# Tuning a nanobody against a C-type cytochrome

The starting design is a 124-residue nanobody that rests against a C-type cytochrome from Limisphaerales, using all three of its binding loops (CDR1, CDR2 and CDR3). Every structure here is a computed model, and every binding outcome is a prediction drawn from those models, not a measurement.

Target sequence: MRQSVHMVIGIPPRSWALAVGVALAVSHASLHADGATLFQKNCAPCHGPKGKPNAKMVRLLGVRDLTQSRISEAEIERQILEGRLEGTRQVMPAFKESLKEAEVKALVQHVLGLRRQSR

Starting nanobody: QVQLVESGGGLVQAGGSLTLSCVASGRILDTFNMGWFRQAPGKEREFVAAIFPVNGFLNYADSVKGRFTISRDDAKNTVYLQMNSLKPEETAVYYCAAFDLLDDDDEPEYSDYWGQGTQVTVSS

Folding the sequences together gives this model.
């Protein structure tokens, strides 16, 4: 038994790859939220780049160490969407009107990943 | 390097209003948390208000909430503090501050930038 189609499959990868590459690059940019980039833009100014706030943010807003947090995945998502109050004072902003669902989910996964980093 | 210059201080009667300005040079407001602090004679410097680069988030000391408004104009690289219904006890030097929260060291002096201050005097 001989299959003679192997040569046809291998021939136009360069031309096909260029056309597919352009389309895939556009699709990747449209469909994939980058949790690390979103975290640096939206969260790091208060939480620190690795989820460990400096003493000033702890004192001003009661910002908590995300690397030591044990709140559930659902509660992480709720706090991103709704923010956090301390008494009547908003100490973490709500993001439900400024972030898309996929971006919130990417942030939740990033925050969970901060717990798994040693140190 | 960030340099901060405050202006708008002066003498005002109790119940009056002032607007403080803080013009930044160097790295701009969308990178730093910006705030106003004040120090009365013989007292510790205290927090007044902050504006954060994310989501327009604002925070106020309880003593000024409802009377003071912090805002920013990114085109002018300027942060404002509108102070209404001023009280004599709010007489102080008011400082603008910028602090970089991407530095995870415990409050090192090179992560904080301060202006020289502007005097606000509220007469009874």
């Amino acid at each position: 038994m001989r299959q003679s189609v192997h040569m046809v499959i291998g021939i136009p990868p360069r031309s096909w790859a260029l056309a597919v590459g352009v389309a895939l690059a556009v699709s990747h940019a449209s469909l994939h939220a980058d949790g690390a980039t979103l975290f640096q833009k939206n969260c790091a100014p208060c939480h620190g780049p690795k989820g460990k706030p400096n003493a000033k943010m702890v004192r001003l807003l009661g910002v908590r160490d995300l690397t030591q947090s044990r709140i559930s995945e659902a509660e992480i998502e709720r706090q991103i969407l709704e923010g956090r109050l301390e008494g009547t004072r908003q100490v973490m902003p709500a993001f439900k009107e400024s972030l898309k669902e996929a971006e919130v989910k990417a942030l939740v996964q990033h925050v969970l990943g901060l717990r798994r980093q040693s140190r | 390097q960030v340099q901060l210059v405050e202006s708008g201080g002066g003498l005002v009667q109790a119940g009056g209003s002032l607007t403080l300005s803080c013009v930044a040079s160097g790295r701009i407001l969308d990178t730093f948390n910006m705030g106003w602090f004040r120090q009365a004679p013989g007292k510790e410097r205290e927090f007044v208000a902050a504006i954060f680069p994310v989501n327009g988030f604002l925070n106020y000391a309880d003593s000024v909430k409802g009377r003071f408004t912090i805002s920013r104009d990114d085109a002018k690289n300027t942060v404002y503090l509108q102070m209404n219904s001023l009280k004599p006890e709010e007489t102080a030097v008011y400082y603008c501050a910028a602090f970089d929260l991407l530095d995870d060291d415990d409050e090192p002096e090179y992560s904080d930038y301060w202006g020289q201050g502007t005097q606000v005097t509220v007469s009874s």

Residues are numbered sequentially along each chain, not by an antibody scheme. CDR2 supplies a largely hydrophobic surface: F52 lies against target C46, M57 and L61, binder P53 and V54 meet target P45, and binder F57 covers the target from Q90 to P93. Nearby, binder N59 hydrogen bonds to target R89 and the backbone of Q90.

In CDR1, N33 hydrogen bonds to the backbone of target P45. CDR3 sets L101 against target P45 and M57, while its D112 forms a salt bridge with target K56. Each design below is compared with the parent sequence, meaning the best design so far.

## 1. N59Y

N59Y, in CDR2, is expected to enhance affinity greatly. The asparagine touches target L61 and hydrogen bonds to R89 and the Q90 backbone. Tyrosine instead lies against target L60, L61 and R89 and hydrogen bonds to the L60 backbone, while the backbone of binder Y60 gains a bond to R89.

The ring probably suits this site because two leucines and an arginine's long stem offer more nonpolar surface than asparagine can cover. The gain comes even though binder K65 now sits near the similarly charged target R89. N59Y is carried forward.

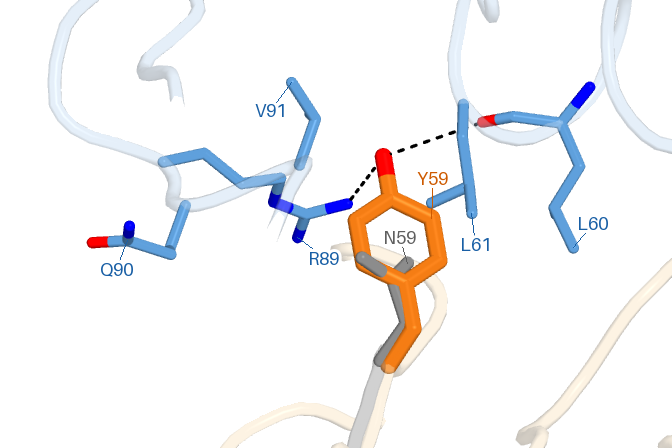
N59Y beside target L60, L61 and R89, with the old side chain in gray, the new one in orange and target residues in blue. The close-ups each come from a single predicted structure, whose polar contacts are dashed; the text counts only contacts that most of the models share.

## 2. P108D and Y110E

Together, P108D and Y110E in CDR3 are expected to reduce affinity. Position 108 has no lasting contact with the target either way, but Y110 rests on target N54 and glutamate gives that up. The cost could lie there, in losing a loop-stiffening proline, or in adding charge to an already acidic loop. The parent sequence stays.

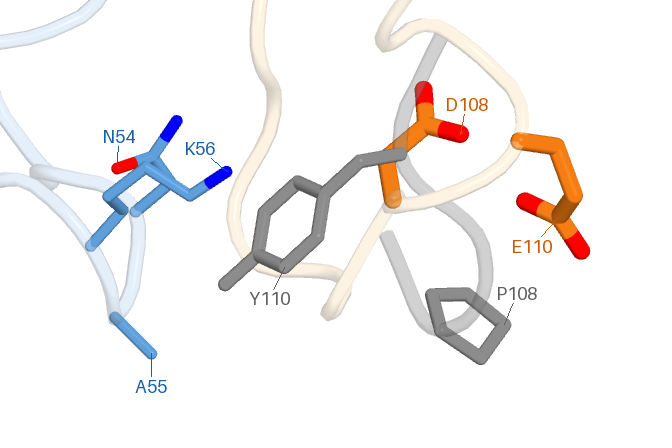
P108D and Y110E, shown with target N54, A55 and K56.

## 3. F52Y and Y59L

Pairing F52Y with Y59L is expected to reduce affinity sharply. In the parent sequence, these CDR2 rings together cover target C46, M57, L60, L61 and R89. The variant cannot be placed reliably on the target, so its contacts are unknown. A hydroxyl at 52 may fit poorly among nonpolar neighbors, and leucine at 59 may cover too little, but the effects cannot be separated. Neither is kept.

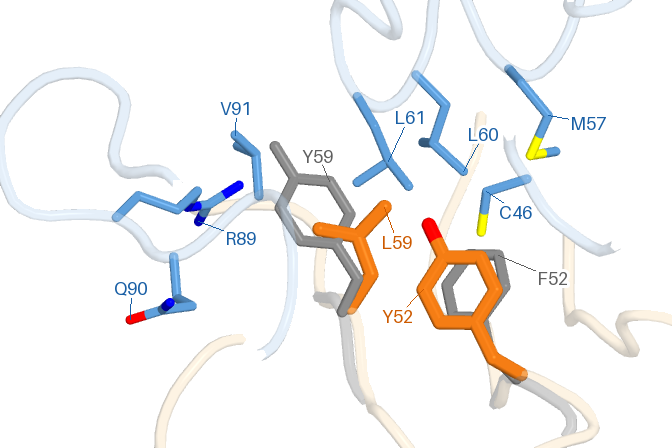
F52Y and Y59L laid onto the parent's pose, near target C46, M57, L60, L61 and R89.

## 4. I28T and D104W

The combination of I28T in CDR1 and D104W in CDR3 is expected to enhance affinity. Position 28 makes no consistent contact before or after. At 104, aspartate touches only target P49, whereas tryptophan spreads across P45, C46, G48, P49, P53, N54 and M57 of the target and hydrogen bonds to its K52 backbone.

A broad indole ring is a natural partner for a proline-rich loop, making D104W the likelier contributor, though this pair alone cannot establish that. Both mutations join the parent sequence.

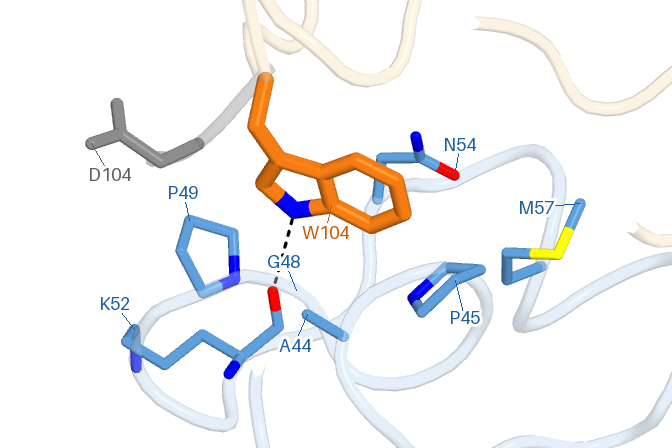
D104W with target P45, G48, P49, K52, N54 and M57, the old binder laid onto the new pose.

## 5. P53A and F57Y

With P53A and F57Y in CDR2, the design is expected to lose a great deal of affinity. Binder P53 normally meets target P45, and F57 lies over target L61, Q90, V91 and P93. No dependable pose emerges for the variant. Removing proline might loosen the loop, or the new hydroxyl might be hard to accommodate. Both are dropped.

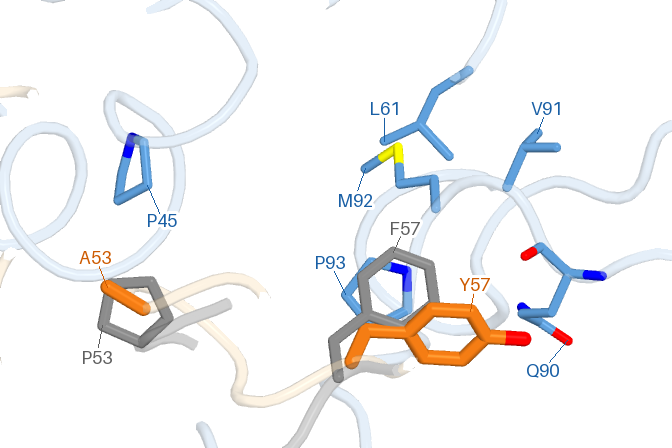
P53A and F57Y overlaid on the parent's pose, with target P45, L61, Q90, V91 and P93.

## 6. L101D

On its own, L101D is expected to reduce affinity. Aspartate still touches target P45, as leucine does, but binder W104 loses its contact with that proline. A charged group is probably a poor substitute against a nonpolar ring, and it may also unsettle the nearby tryptophan. Leucine stays.

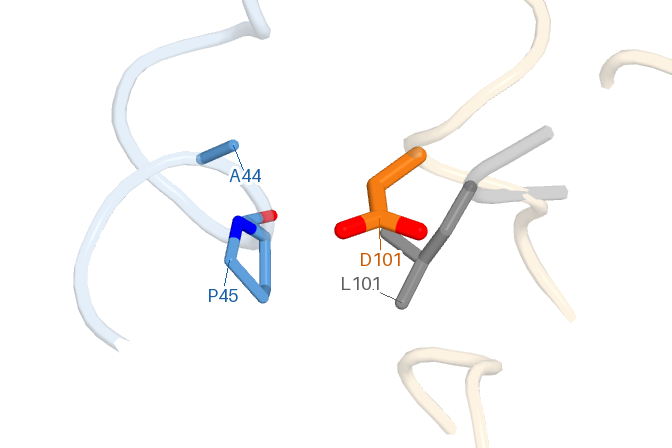
L101D next to target A44 and P45.

## 7. D112E

Lengthening a CDR3 acid with D112E is expected to reduce affinity. The salt bridge to target K56 survives, but contacts change elsewhere in the loop. Binder L101 picks up target A44 and P49, and binder P108 reaches target K52, while W104 loses target P45, C46 and G48. Keeping the bridge with a longer side chain may displace the loop at the tryptophan's expense. The parent sequence keeps D112.

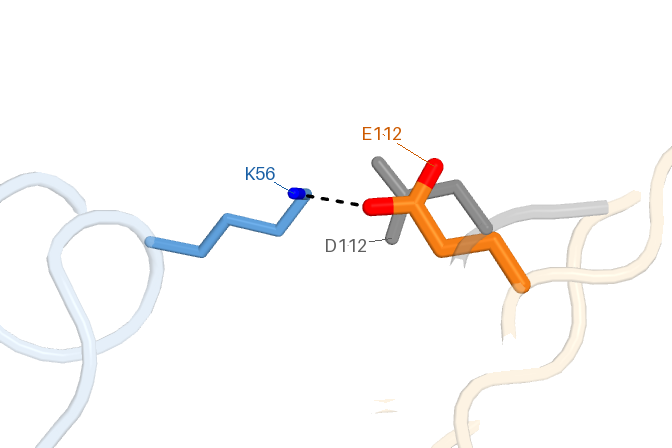
D112E opposite target K56.

## 8. Y59S

Y59S is expected to reduce affinity substantially. In the current parent sequence, tyrosine covers target L60, L61 and R89 and hydrogen bonds to R89. Serine bonds to R89 and the target's Q90 backbone, much like the original asparagine, but supplies none of that packing.

Nearby contacts rearrange too, with losses including binder F52 against target M57 and a salt bridge from binder D62 to target R89. Hydrogen bonds alone seem unable to replace the ring, and Y59 remains.

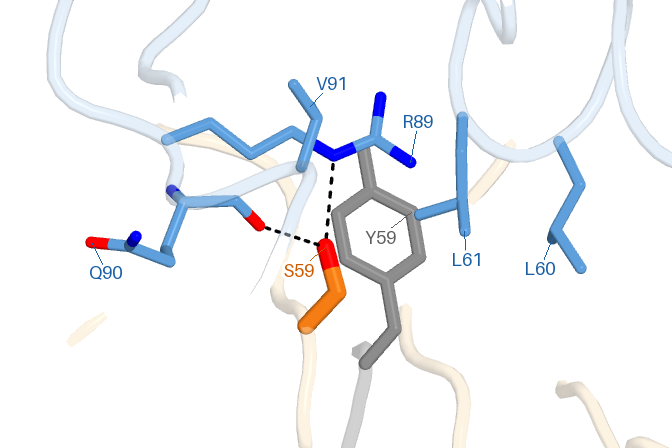
Y59S among target L60, L61, R89 and Q90.

## 9. L58T and D105S

Introducing L58T in CDR2 and D105S in CDR3 is expected to enhance affinity. Position 58 has no stable target contact in either form, and S105 only grazes target N54, where aspartate had no steady partner. Binder F57 also loses target L61. These contacts do not explain the gain, and neither mutation can be credited individually. Both are carried forward.

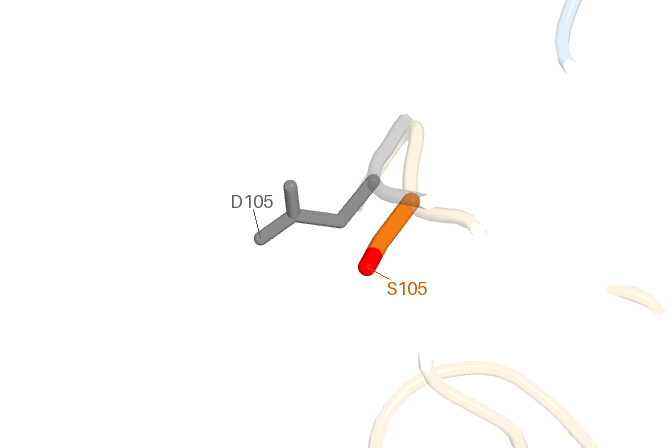
D105S, with no target residue close enough to be drawn.

## 10. D112W

D112W is expected to reduce affinity. Tryptophan lies against target K56 and M57, but the salt bridge to K56 disappears, as does binder F99's contact with that lysine. New contacts elsewhere, including F99 with target N54, apparently do not compensate. Taken with D112E, this suggests that both charge and short reach matter here, and aspartate is retained.

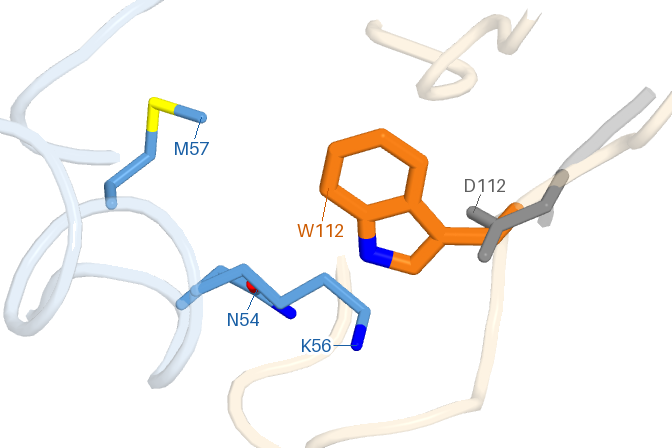
D112W alongside target N54, K56 and M57.

## 11. F52S

The single mutation F52S is expected to reduce affinity severely. Phenylalanine sits against target C46, M57 and L61, and with serine the model finds no convincing binding arrangement. A small polar side chain presumably leaves this hydrophobic patch uncovered. This time the loss can be assigned to position 52 alone, which stays phenylalanine.

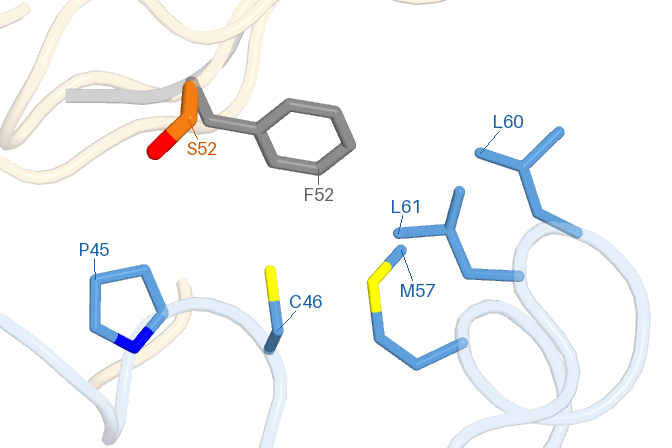
F52S placed on the parent's pose, with target C46, M57 and L61.

## 12. F57H

Exchanging rings with F57H is expected to reduce affinity greatly. Phenylalanine lies along target Q90, V91 and P93, while the histidine variant has no trustworthy pose to inspect. Histidine is smaller and more polar, so the valine and proline surface probably needs more than just an aromatic ring. The mutation is discarded.

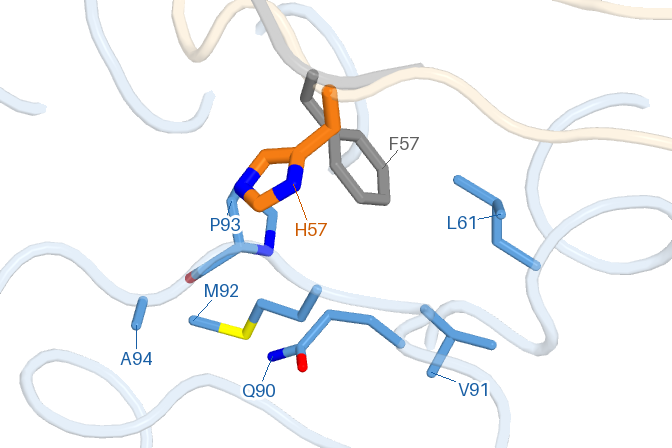
F57H laid onto the parent's pose, beside target Q90, V91, M92 and P93.

## 13. N33Y and F57S

N33Y combined with F57S is expected to reduce affinity sharply. The mutations remove the asparagine that bonds to the target's P45 backbone and the ring that covers target Q90, V91 and P93. The variant's placement is too uncertain to read contacts from. Given F57H, serine at 57 could account for the loss, leaving the effect of N33Y unresolved. Neither is adopted.

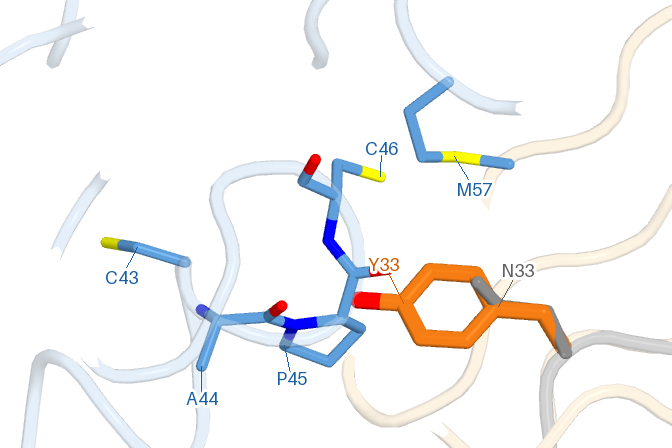
N33Y superimposed on the parent's pose, near target P45, C46 and M57.

## 14. L101H

In CDR3, L101H is expected to reduce affinity. Histidine keeps the contact with target P45, and binder N55 and F57 gain contacts with target F95 and L61, respectively. Yet W104 again loses target P45, just as with L101D. Leucine may be preferred partly because it lets the tryptophan settle against the same proline. The parent sequence is unchanged.

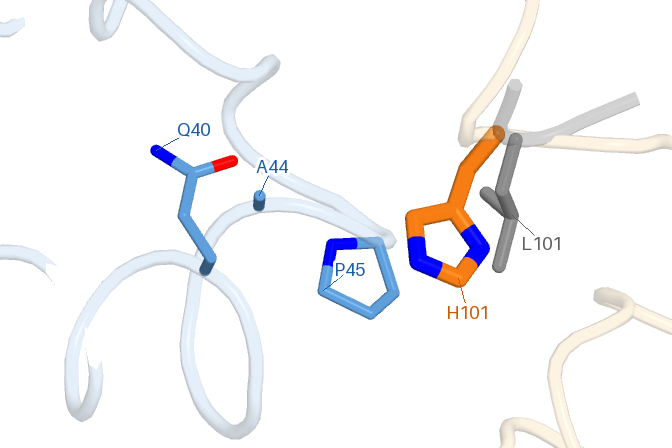
L101H with target Q40, A44 and P45.

## 15. W104D

Restoring the original residue with W104D is expected to reduce affinity. The broad contact with the target between P45 and M57 shrinks to P49 alone, the hydrogen bond to the target's K52 backbone goes, and the pose shifts. Because binder T28 is still present, this isolates the tryptophan's contribution in a way design 4 could not. W104 stays.

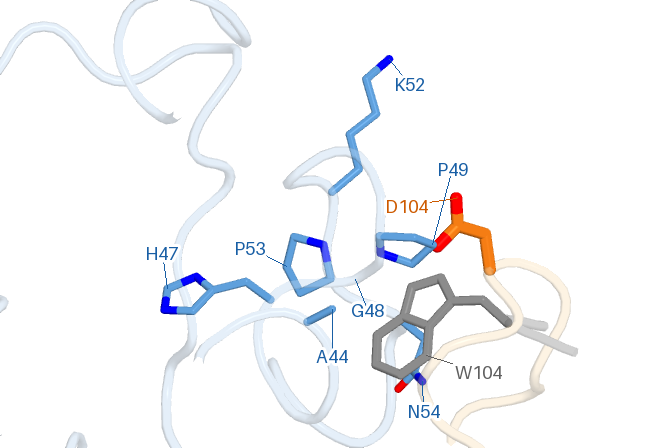
W104D by target G48, P49, K52, P53 and N54.

## 16. N33V and L101Y

Together, N33V and L101Y are expected to reduce affinity greatly. Valine cannot make asparagine's side-chain hydrogen bond to the target's P45 backbone and only brushes P45 and M57. Tyrosine at 101 touches target A44 and P45, but binder W104 once more loses P45.

Binder Y59 gains hydrogen bonds to target R89 and the L60 backbone without rescuing the design. The missing bond at 33 may explain why this fares worse than the single mutations at 101, although the bulky tyrosine could also be responsible. Both are left behind.

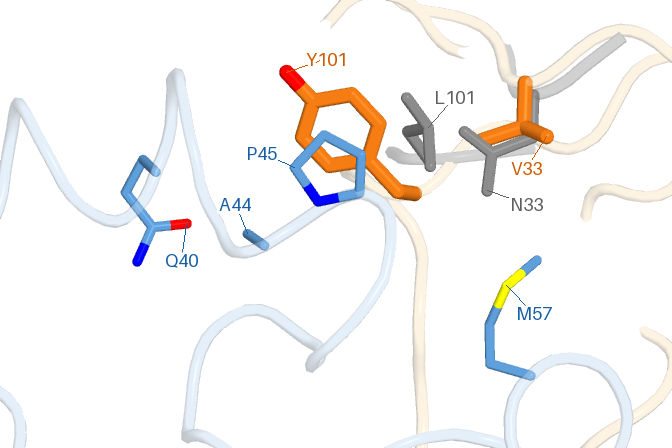
N33V and L101Y around target A44, P45 and M57.

## 17. V54I and W104D

V54I paired with W104D is expected to reduce affinity. Isoleucine meets the same target residues as valine: N42, P45 and F95. Aspartate at 104 holds no steady contact, and binder L101 moves from target P45 to A44 and P49. Since W104D is unfavorable alone, it plausibly explains the result, and V54I does not make up for it. The parent sequence stands.

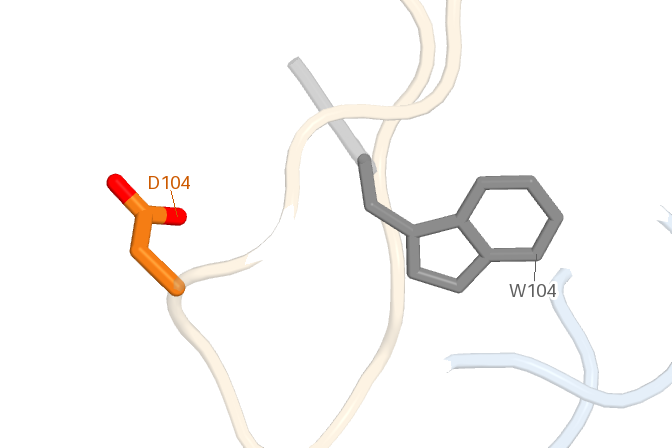
W104D with the old binder laid onto the new pose and no target residue near enough to draw.

## 18. Y59D

Y59D is expected to reduce affinity by a wide margin. Aspartate forms a salt bridge with target R89 and still touches L61, but gives up tyrosine's packing against L60 and R89. The target arginine also loses its salt bridge with binder D62 and its hydrogen bond to the binder's Y60 backbone. The new charge pair thus seems only to replace an existing one while sacrificing nonpolar coverage. Tyrosine is kept.

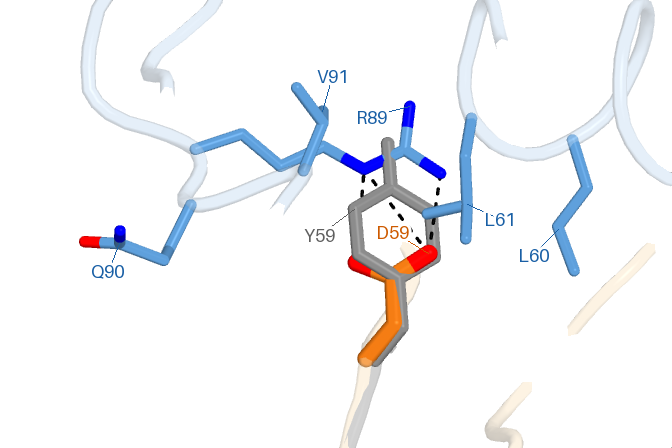
Y59D facing target L60, L61 and R89.

## The resulting nanobody

The best design overall is design 9, which carries I28T, L58T, N59Y, D104W and D105S. It is predicted to bind far better than the starting nanobody, and its interface is modeled with confidence.

Final sequence: QVQLVESGGGLVQAGGSLTLSCVASGRTLDTFNMGWFRQAPGKEREFVAAIFPVNGFTYYADSVKGRFTISRDDAKNTVYLQMNSLKPEETAVYYCAAFDLLDWSDEPEYSDYWGQGTQVTVSS

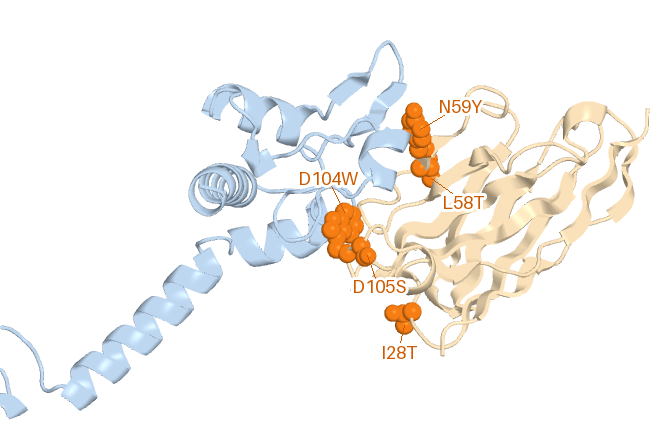
The final complex, with the target in pale blue, the binder in pale orange and side chains that differ from the start as orange spheres.

## What this target wants from a binder

The predictions favor aromatic side chains on the target's nonpolar patches. In CDR2, that means phenylalanine at 52 against target C46, M57 and L61, phenylalanine at 57 along target Q90, V91 and P93, and tyrosine at 59 across target L60, L61 and R89. In CDR3, it means tryptophan at 104 on the target's proline-rich loop.

Around those rings, the models prefer leucine at binder position 101 beside target P45 and a short acid at 112 paired with target K56. Binder N33 and its bond to the target backbone look worth preserving, though that position is only changed alongside others. T58 and S105 are favored as a pair, for reasons the contacts leave open.

The predictions argue against small or more polar replacements for the rings, even ones that offer a hydrogen bond or salt bridge. They also disfavor CDR3 mutations that keep their own contact while drawing W104 away from target P45, so each mutation is best judged by its effect on its neighbors as well.